# Editing an antibody against a NUDIX hydrolase

The target is a NUDIX hydrolase from Bacteroidota, possibly a single domain of it: MFNIRVYGILINENRQVLVSDEKIRGGFYTKFPGGGLEFGEGTRDCLAREFMEEMELKVQVGEHIYTTDFFQMSAFNPSHQIISIYYFTHALEEIKAPLRTIPFDFDESQLRKYEETNEIETFRFINWHEFNEDAVTLPIDKIVASMVKSR

The starting binder is an antibody Fv: VH: QVQLVQSGAEVKKPGSSVKVSCKASGGSLSAGRSSWVRQAPGQGLEYLGWIRPFNDATKYNEKFKGRVTITADKSTSTAYMELSSLRSEDTAVYYCARSLKDKADNIYTLIYWGQGTMVTVSS VL: DVVMTQSPLSLPVTLGQPASISCRSSQSLLQSNGNANLYWFQQRPGQSPRRLIYKISNRFSGVPDRFSGSGSGTDFTLKISRVEAEDVGVYYCMQLDENPFTFGQGTKLEIK

Here is the predicted structure of the unmutated complex.
Amino acid sequence: MFNIRVYGILINENRQVLVSDEKIRGGFYTKFPGGGLEFGEGTRDCLAREFMEEMELKVQVGEHIYTTDFFQMSAFNPSHQIISIYYFTHALEEIKAPLRTIPFDFDESQLRKYEETNEIETFRFINWHEFNEDAVTLPIDKIVASMVKSR
Amino acid sequence: QVQLVQSGAEVKKPGSSVKVSCKASGGSLSAGRSSWVRQAPGQGLEYLGWIRPFNDATKYNEKFKGRVTITADKSTSTAYMELSSLRSEDTAVYYCARSLKDKADNIYTLIYWGQGTMVTVSS
Amino acid sequence: DVVMTQSPLSLPVTLGQPASISCRSSQSLLQSNGNANLYWFQQRPGQSPRRLIYKISNRFSGVPDRFSGSGSGTDFTLKISRVEAEDVGVYYCMQLDENPFTFGQGTKLEIK
Repeated sequence: MFNIRVYGILINENRQVLVSDEKIRGGFYTKFPGGGLEFGEGTRDCLAREFMEEMELKVQVGEHIYTTDFFQMSAFNPSHQIISIYYFTHALEEIKAPLRTIPFDFDESQLRKYEETNEIETFRFINWHEFNEDAVTLPIDKIVASMVKSR
Repeated sequence: QVQLVQSGAEVKKPGSSVKVSCKASGGSLSAGRSSWVRQAPGQGLEYLGWIRPFNDATKYNEKFKGRVTITADKSTSTAYMELSSLRSEDTAVYYCARSLKDKADNIYTLIYWGQGTMVTVSS
Repeated sequence: DVVMTQSPLSLPVTLGQPASISCRSSQSLLQSNGNANLYWFQQRPGQSPRRLIYKISNRFSGVPDRFSGSGSGTDFTLKISRVEAEDVGVYYCMQLDENPFTFGQGTKLEIK
């Protein structure tokens, strides 16, 4: 089964990069915000939807950065082959979602939600000077982090 | 923790329309899908369709083509199902249900059901 | 449309004994990893449907461990290891792999 993933690189006015710290099925992952493409939407609409669902944040989807062109099995489902698509993304309003200052800083209500969903997330900004491939967990995200840092 | 509360029972004449509401409380309203299912008296369950409230994308059971319309109002956390050109065989309990996506595998799971709305179509 | 066929349609069971309900689809629901989007619901008399099992074999939170699901391809089974009085009701399988989503006819479980 194909699983098309769309992620956003949001860099604020202070050149800080938005990341998502996620607990998924027992594992801990720092990723870019985003998610899976669904029937009835384009990739840019998908990314806007994911930001609204995860952060209640209106965004404008900007320039395309990268689409994977090699075979990649999903880290979360070995029957899924993934295609990952990355865009620059710009907030159209103030970010009101709670932001953390340390990785994986889940509160009690989120940990309770995790018991039902097996996945939760928090968000934080990484200062530009600290941002590199080691700031993110999964191999495709590391590729994109290196591309973004080199621009 | 999400509760789905539906509008009250309705009695309708053949040829008219009915619009059933389903208000969600206790959860995120822009996420997931709102689905509609019906059950005629003494019969099994029949799927009508779904809406994704974020972008109003819909998918309908073709059996009801042209007669069913599903809408959503994100500001009030309410989904609606309207069935037109009613017939006596449309007499049923109409349920809303809400599904949420497992983001890692991109698969929806039906999680919550409303209490049902009885619609009676009789002359 | 994918037709879901349940058997039996009526299942009288002695309290404390096991029960088994079969569900068969008119086409394979199998994803490449054996992970079909196949559900089981319970509807107690006078109530709305209640979630039991998702993705063939996964119990929802709050569902007793006496309920189990299994199967693959076109053949799926719900088992209750020891039937209790509260288990009376109608059990439905449902597929969510192909639109329109479809239900089995239901299996009415009764205590004899």

The site is rich in acidic residues, including the target's Glu38, Glu50, Glu53, Glu54 and Glu119, with Arg25 and Arg49 adding positive charge. The antibody meets it mainly through its heavy-chain loops, especially CDR-H3.

Binder residues are marked VH or VL, unmarked residues belong to the target, and numbering runs sequentially along each chain. Each mutant is built on and compared with the template, the best design so far. All structures and binding outcomes here are computed rather than measured.

## VH D105S

Q: VH Asp105, in CDR-H3, forms a salt bridge with Arg25. Is D105S likely to make the binder stickier?

A: No, likely less sticky. The mutant cannot be placed reliably on the target, but neutral serine probably fails to replace the charge pair.

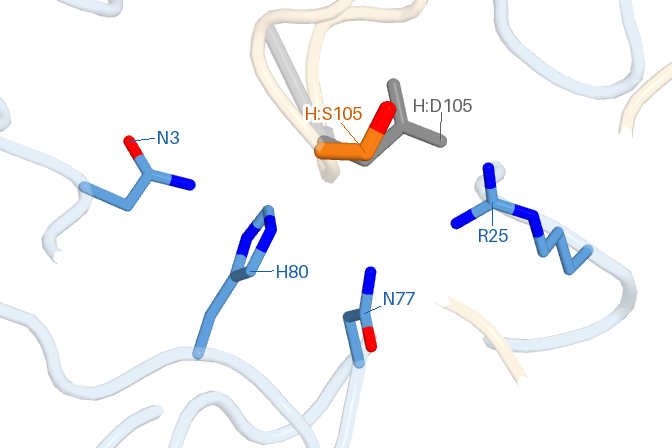
VH D105S near Arg25 and Asn77, with the old side chain gray, the new one orange and target residues blue. These views use one predicted model apiece and draw its polar contacts as dashes; the text counts only contacts that most of the models share.

## VH R52E

Q: VH Arg52, in CDR-H2, lies against Glu38 and pairs with its charge. Is binding lost with R52E?

A: Yes, predicted binding declines. The new contacts are uncertain, though losing the positive partner for Glu38 is a plausible cause.

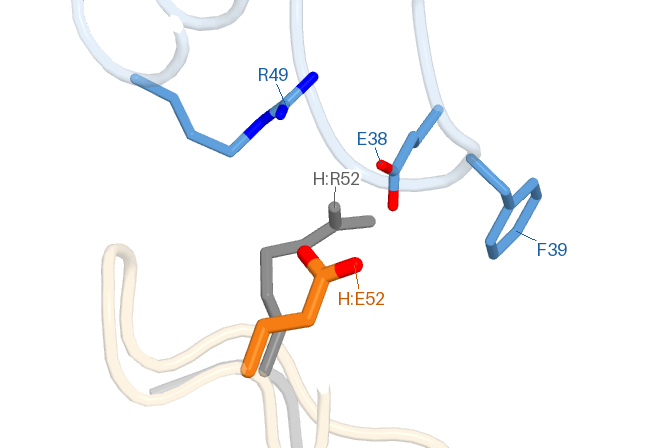
VH R52E overlaid on the template's pose, near Glu38, Phe39 and Arg49.

## VH D105F

Q: So if I introduce VH D105F, replacing Arg25's aspartate partner with an aromatic ring, does binding go down?

A: Yes, it is predicted to drop sharply, and no dependable pose emerges. Like serine, phenylalanine removes the charge, and its bulk may add to the cost.

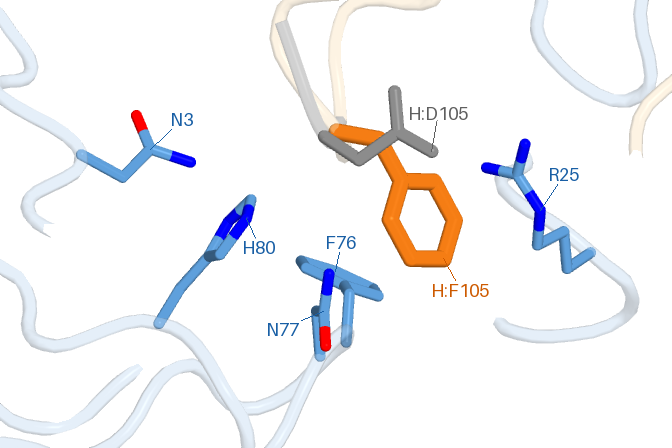
VH D105F near Arg25, Phe76 and Asn77.

## VH K101R

Q: VH Lys101, in CDR-H3, forms salt bridges with Glu38 and Glu50 and hydrogen-bonds to the Gly36 backbone, close to Arg49. Is K101R likely to make the binder stickier?

A: No, likely less sticky. Its placement is unclear, but arginine keeps the charge, so its broader tip may fit this spot poorly.

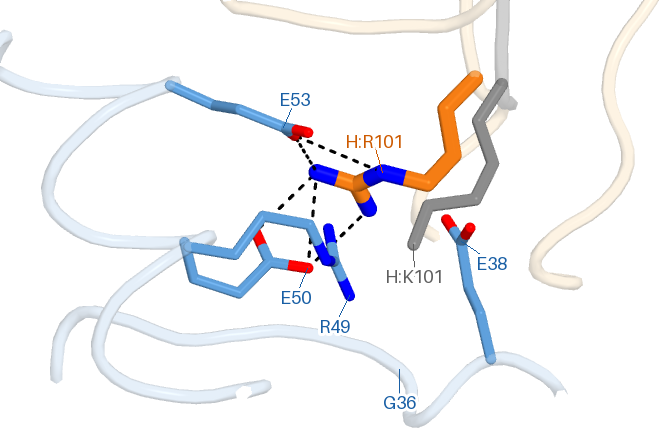
VH K101R among Gly36, Glu38, Arg49 and Glu50.

## VH A31V

Q: VH Ala31, in CDR-H1, rests against Glu53. Is binding lost with A31V?

A: No, predicted binding is roughly preserved. Valine makes no lasting target contact, suggesting that this small touch matters little. The template keeps alanine.

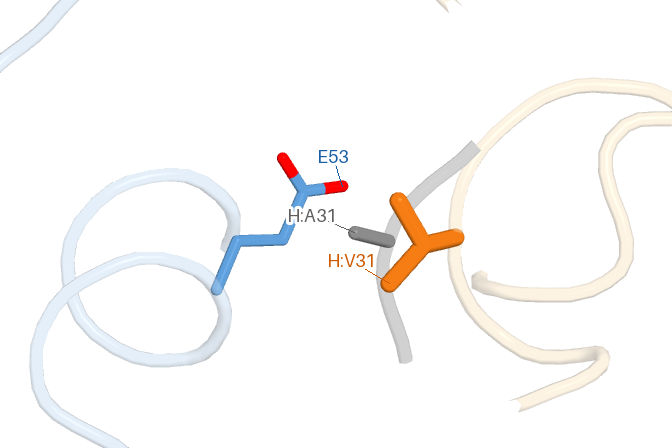
VH A31V beside Glu53.

## VH K101N and VH D102E

Q: VH Lys101 bridges Glu38 and Glu50, while VH Asp102 pairs with Arg25 near Glu119. If I introduce K101N and D102E, does binding go down?

A: Yes, computed binding drops steeply, with no trustworthy pose. Losing lysine's charge is a likely cause, but the two edits cannot be separated.

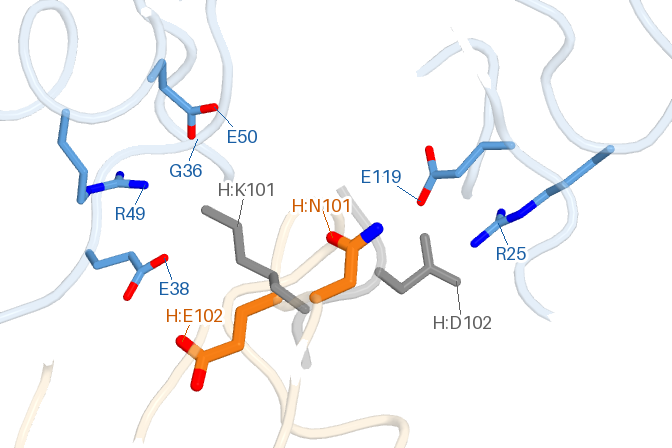
VH K101N and D102E overlaid on the template's pose, near Arg25, Glu38, Glu50 and Glu119.

## VH R52A

Q: VH R52A trims Glu38's arginine partner to a methyl group. Is that likely to make the binder stickier?

A: No, likely far less sticky, and the pose is unresolved. Both replacements here remove the salt bridge, which may explain their losses, though not why alanine fares worse than glutamate.

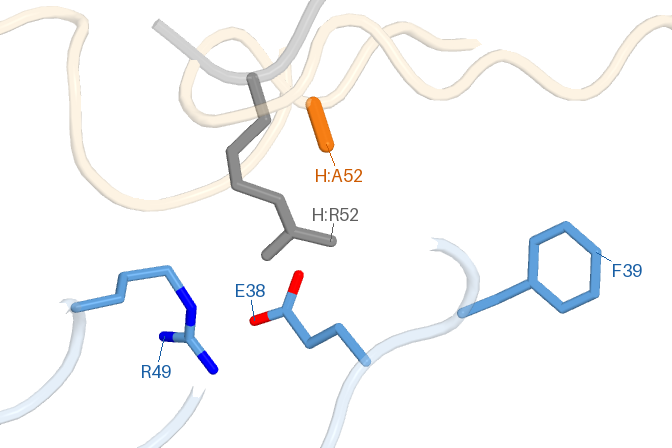
VH R52A near Glu38, Phe39 and Arg49.

## VH A57V

Q: VH Ala57, in CDR-H2, has no consistent contact with the target. Is binding lost with A57V?

A: No, a gain is predicted. Valine nestles against Phe39 and Gly40, probably because its larger nonpolar side chain spans a gap that alanine cannot. This mutant becomes the template.

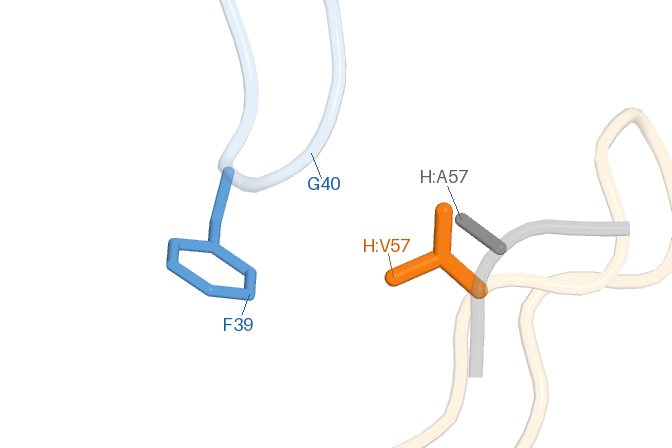
VH A57V beside Phe39 and Gly40.

## VH S28N

Q: VH Ser28, in CDR-H1, has no regular target partner. If I introduce S28N, does binding go down?

A: No, it holds about steady in the prediction. Asparagine does not engage the target either, and the template keeps serine.

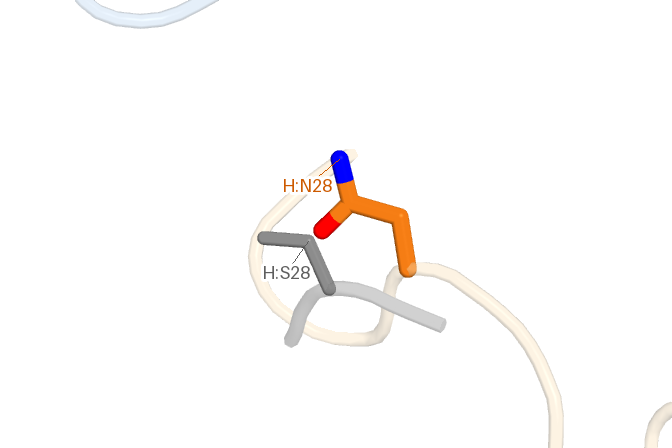
VH S28N, with no target residue close enough to draw.

## VH D102F and VL N33M

Q: VH Asp102 pairs with Arg25 but sits near the like-charged Glu119, and VL Asn33, in CDR-L1, touches Pro78. Are VH D102F and VL N33M likely to make the binder stickier?

A: Yes, likely stickier. VH Phe102 leans on Thr117, while VL Met33 makes no persistent contact. New packing and less repulsion may outweigh the lost salt bridge, although neither edit is tested alone. Both enter the template.

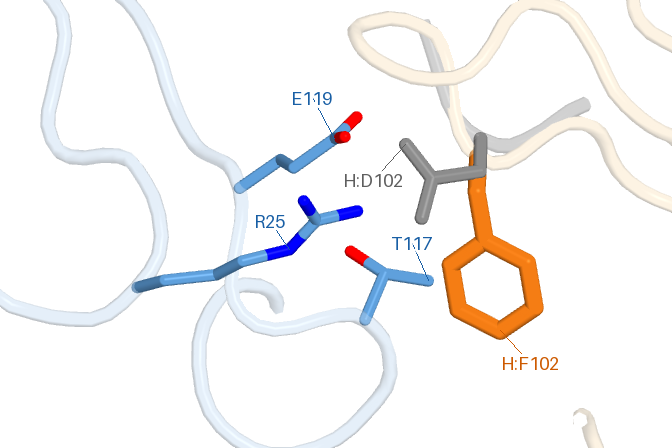
VH D102F near Arg25, Thr117 and Glu119.

## VH K101H

Q: VH Lys101 still bridges Glu38 and Glu50 in this template. Is binding lost with K101H?

A: Yes, modelled binding declines sharply. Histidine only grazes Glu38 and Glu119, while VH Leu100 picks up Thr117. Shorter and mostly neutral, histidine probably cannot sustain the salt bridges.

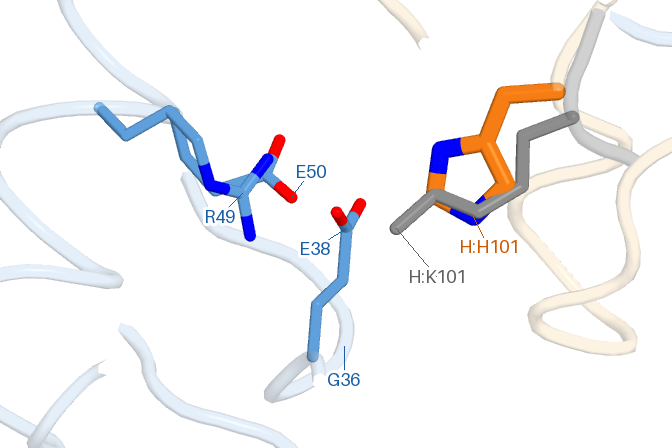
VH K101H among Gly36, Glu38, Arg49 and Glu50.

## VH F102E and VH Y108H

Q: In CDR-H3, VH Phe102 touches Thr117, and VH Tyr108 lies against Glu38 and hydrogen-bonds to it. If I introduce F102E and Y108H, does binding go down?

A: Yes, it is expected to drop. VH Glu102 pairs with Arg25 and VH His108 keeps the hydrogen bond, but both packing contacts disappear, as does a salt bridge from VH Arg52 to Glu41. Lost packing may be responsible, through either edit.

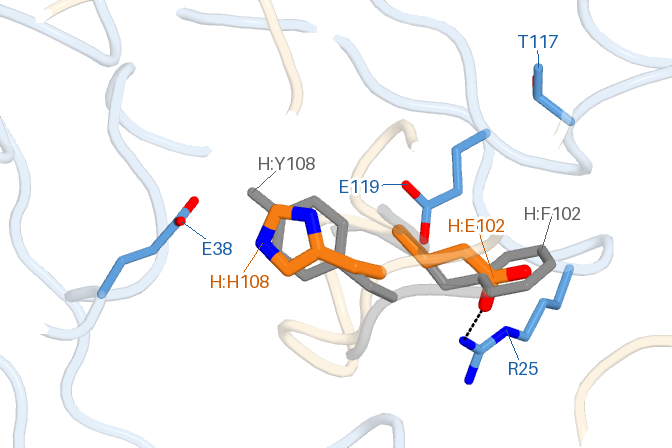
VH F102E and Y108H near Arg25, Glu38, Thr117 and Glu119.

## VH L110P

Q: VH Leu110, in CDR-H3, makes no sustained target contact. Is L110P likely to make the binder stickier?

A: Yes, likely stickier. Proline also stays off the target, but VH Leu100 and VH Tyr112 now meet Glu116, and VH Arg52 gains a salt bridge with Glu53. In exchange, VH Arg33 loses its bridge to Glu38, and VH Arg52 gives up its Glu38 packing and its hydrogen bond to the Phe39 backbone. Proline restricts the backbone, so it may favor a better-fitting loop shape. The edit joins the template.

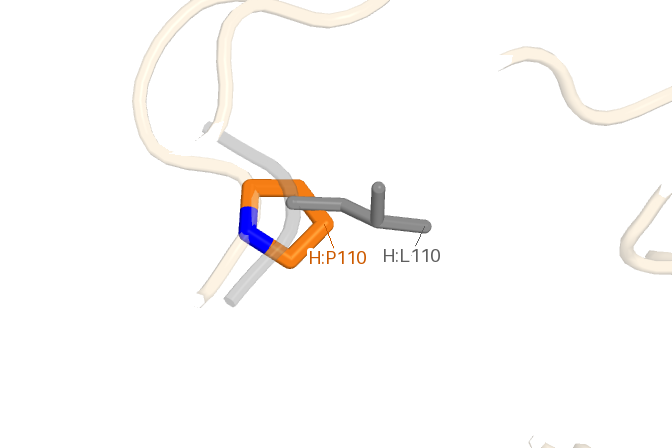
VH L110P, with no target residue near enough to show.

## VH G32H and VH K101H

Q: VH Gly32, in CDR-H1, has no stable target contact, whereas VH Lys101 holds Gly36, Glu38 and Glu50. Is binding lost with G32H and K101H?

A: Yes, predicted binding declines greatly. VH His32 finds no partner, and VH His101 merely brushes nearby glutamates. Other contacts reshuffle, with VH Tyr112 losing its packing against Glu116. Given its earlier result alone, K101H is the likelier cause.

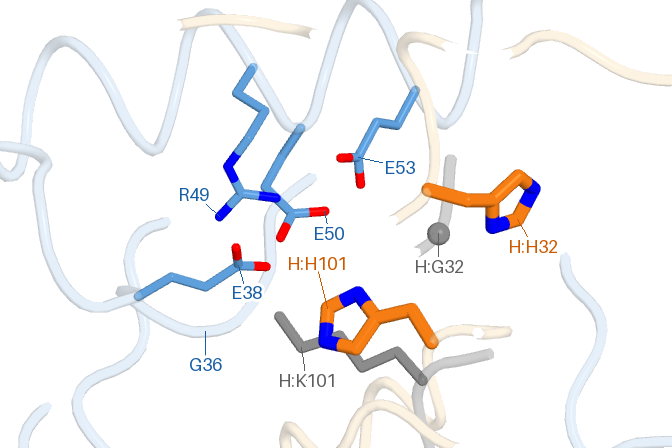
VH G32H and K101H near Glu38, Glu50 and Glu53.

## VH K101H on the template with L110P

Q: So if I introduce only VH K101H, replacing the same lysine between Glu38 and Glu50, does binding go down?

A: Yes, computed binding again drops steeply. Histidine skims those glutamates, and VH Arg52 loses its bridge to Glu53. A large predicted loss therefore does not require VH G32H.

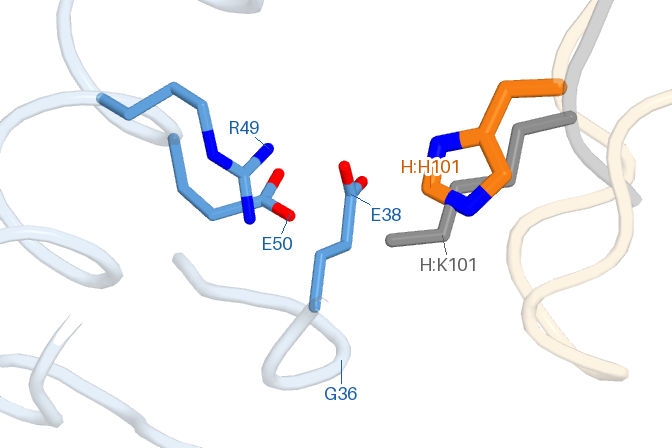
VH K101H beside Gly36, Glu38, Arg49 and Glu50.

## VH S28N and VL F60Y

Q: VH Ser28 lacks a firm contact, and VL Phe60, in CDR-L2, just grazes Glu116. Are VH S28N and VL F60Y likely to make the binder stickier?

A: No, likely less sticky. VH Asn28 hydrogen-bonds to the Glu53 backbone, and VL Tyr60 still only grazes Glu116. VH Arg52 trades its Glu53 bridge for contacts with Glu38 and Phe39, and VH Arg33 regains Glu38. S28N makes little difference on an earlier template, but its contacts differ here, so the cause remains unclear.

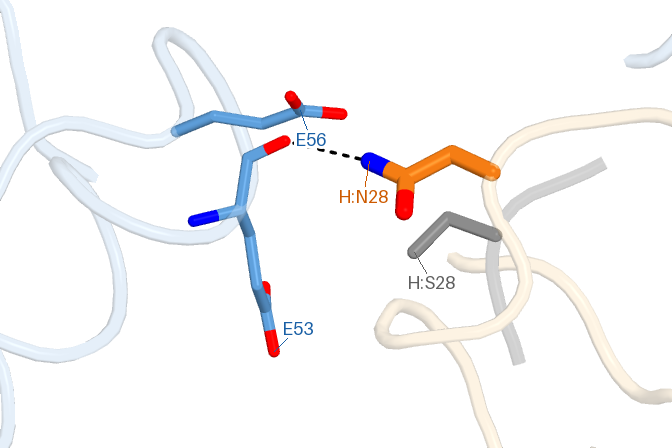
VH S28N near Glu53 and Glu56.

## VH K101T

Q: VH Lys101 reaches Glu38, Glu50 and the Gly36 backbone. Is binding lost with K101T?

A: Yes, a large decline is predicted. Threonine keeps none of these contacts, and amid other shifts VH Leu100 leaves Glu116 and VH Ala104 loses a backbone hydrogen bond to Asn3. Threonine presumably lacks both the reach and the charge.

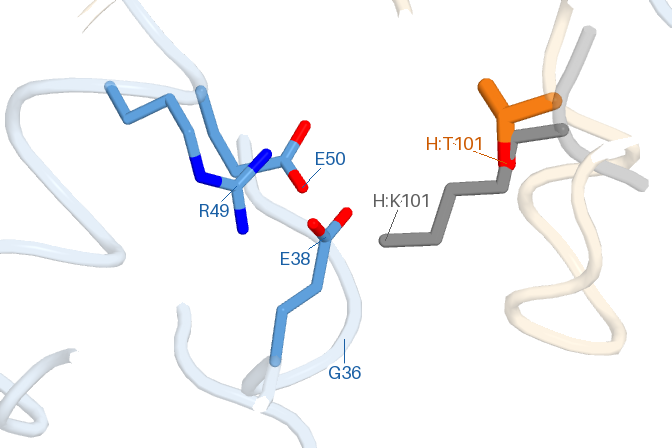
VH K101T among Gly36, Glu38, Arg49 and Glu50.

## The resulting design

The best design carries VH A57V, VH D102F, VH L110P and VL N33M: VH: QVQLVQSGAEVKKPGSSVKVSCKASGGSLSAGRSSWVRQAPGQGLEYLGWIRPFNDVTKYNEKFKGRVTITADKSTSTAYMELSSLRSEDTAVYYCARSLKFKADNIYTPIYWGQGTMVTVSS VL: DVVMTQSPLSLPVTLGQPASISCRSSQSLLQSMGNANLYWFQQRPGQSPRRLIYKISNRFSGVPDRFSGSGSGTDFTLKISRVEAEDVGVYYCMQLDENPFTFGQGTKLEIK

It is predicted to bind far better than the start, with moderate confidence in the modelled interface.

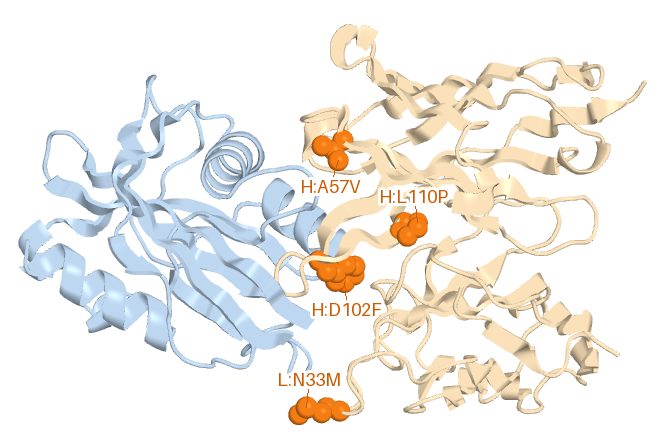
The final complex, with the target pale blue, the binder pale orange and side chains that differ from the start as orange spheres.

## What this target wants

The predictions favor precisely placed charges. VH Lys101, between Glu38 and Glu50, outperforms every replacement tried, even arginine. They also favor arginine at VH 52, facing Glu38 and Glu53, and aspartate at VH 105, facing Arg25. VH Lys103 pairs with Glu54, though no edit tests it.

Around these charges, the models favor nonpolar packing, with valine at VH 57 against Phe39 and Gly40, while proline at VH 110 seems to help indirectly. Aromatic rings at VH 102 and VH 108, against Thr117 and Glu38, look useful, but that evidence comes from paired edits. VL Met33 touches Pro78 in the final model, with its own contribution unknown.

The predictions argue against removing, reversing or reshaping the key charges, and against assuming that any added salt bridge or hydrogen bond will strengthen binding.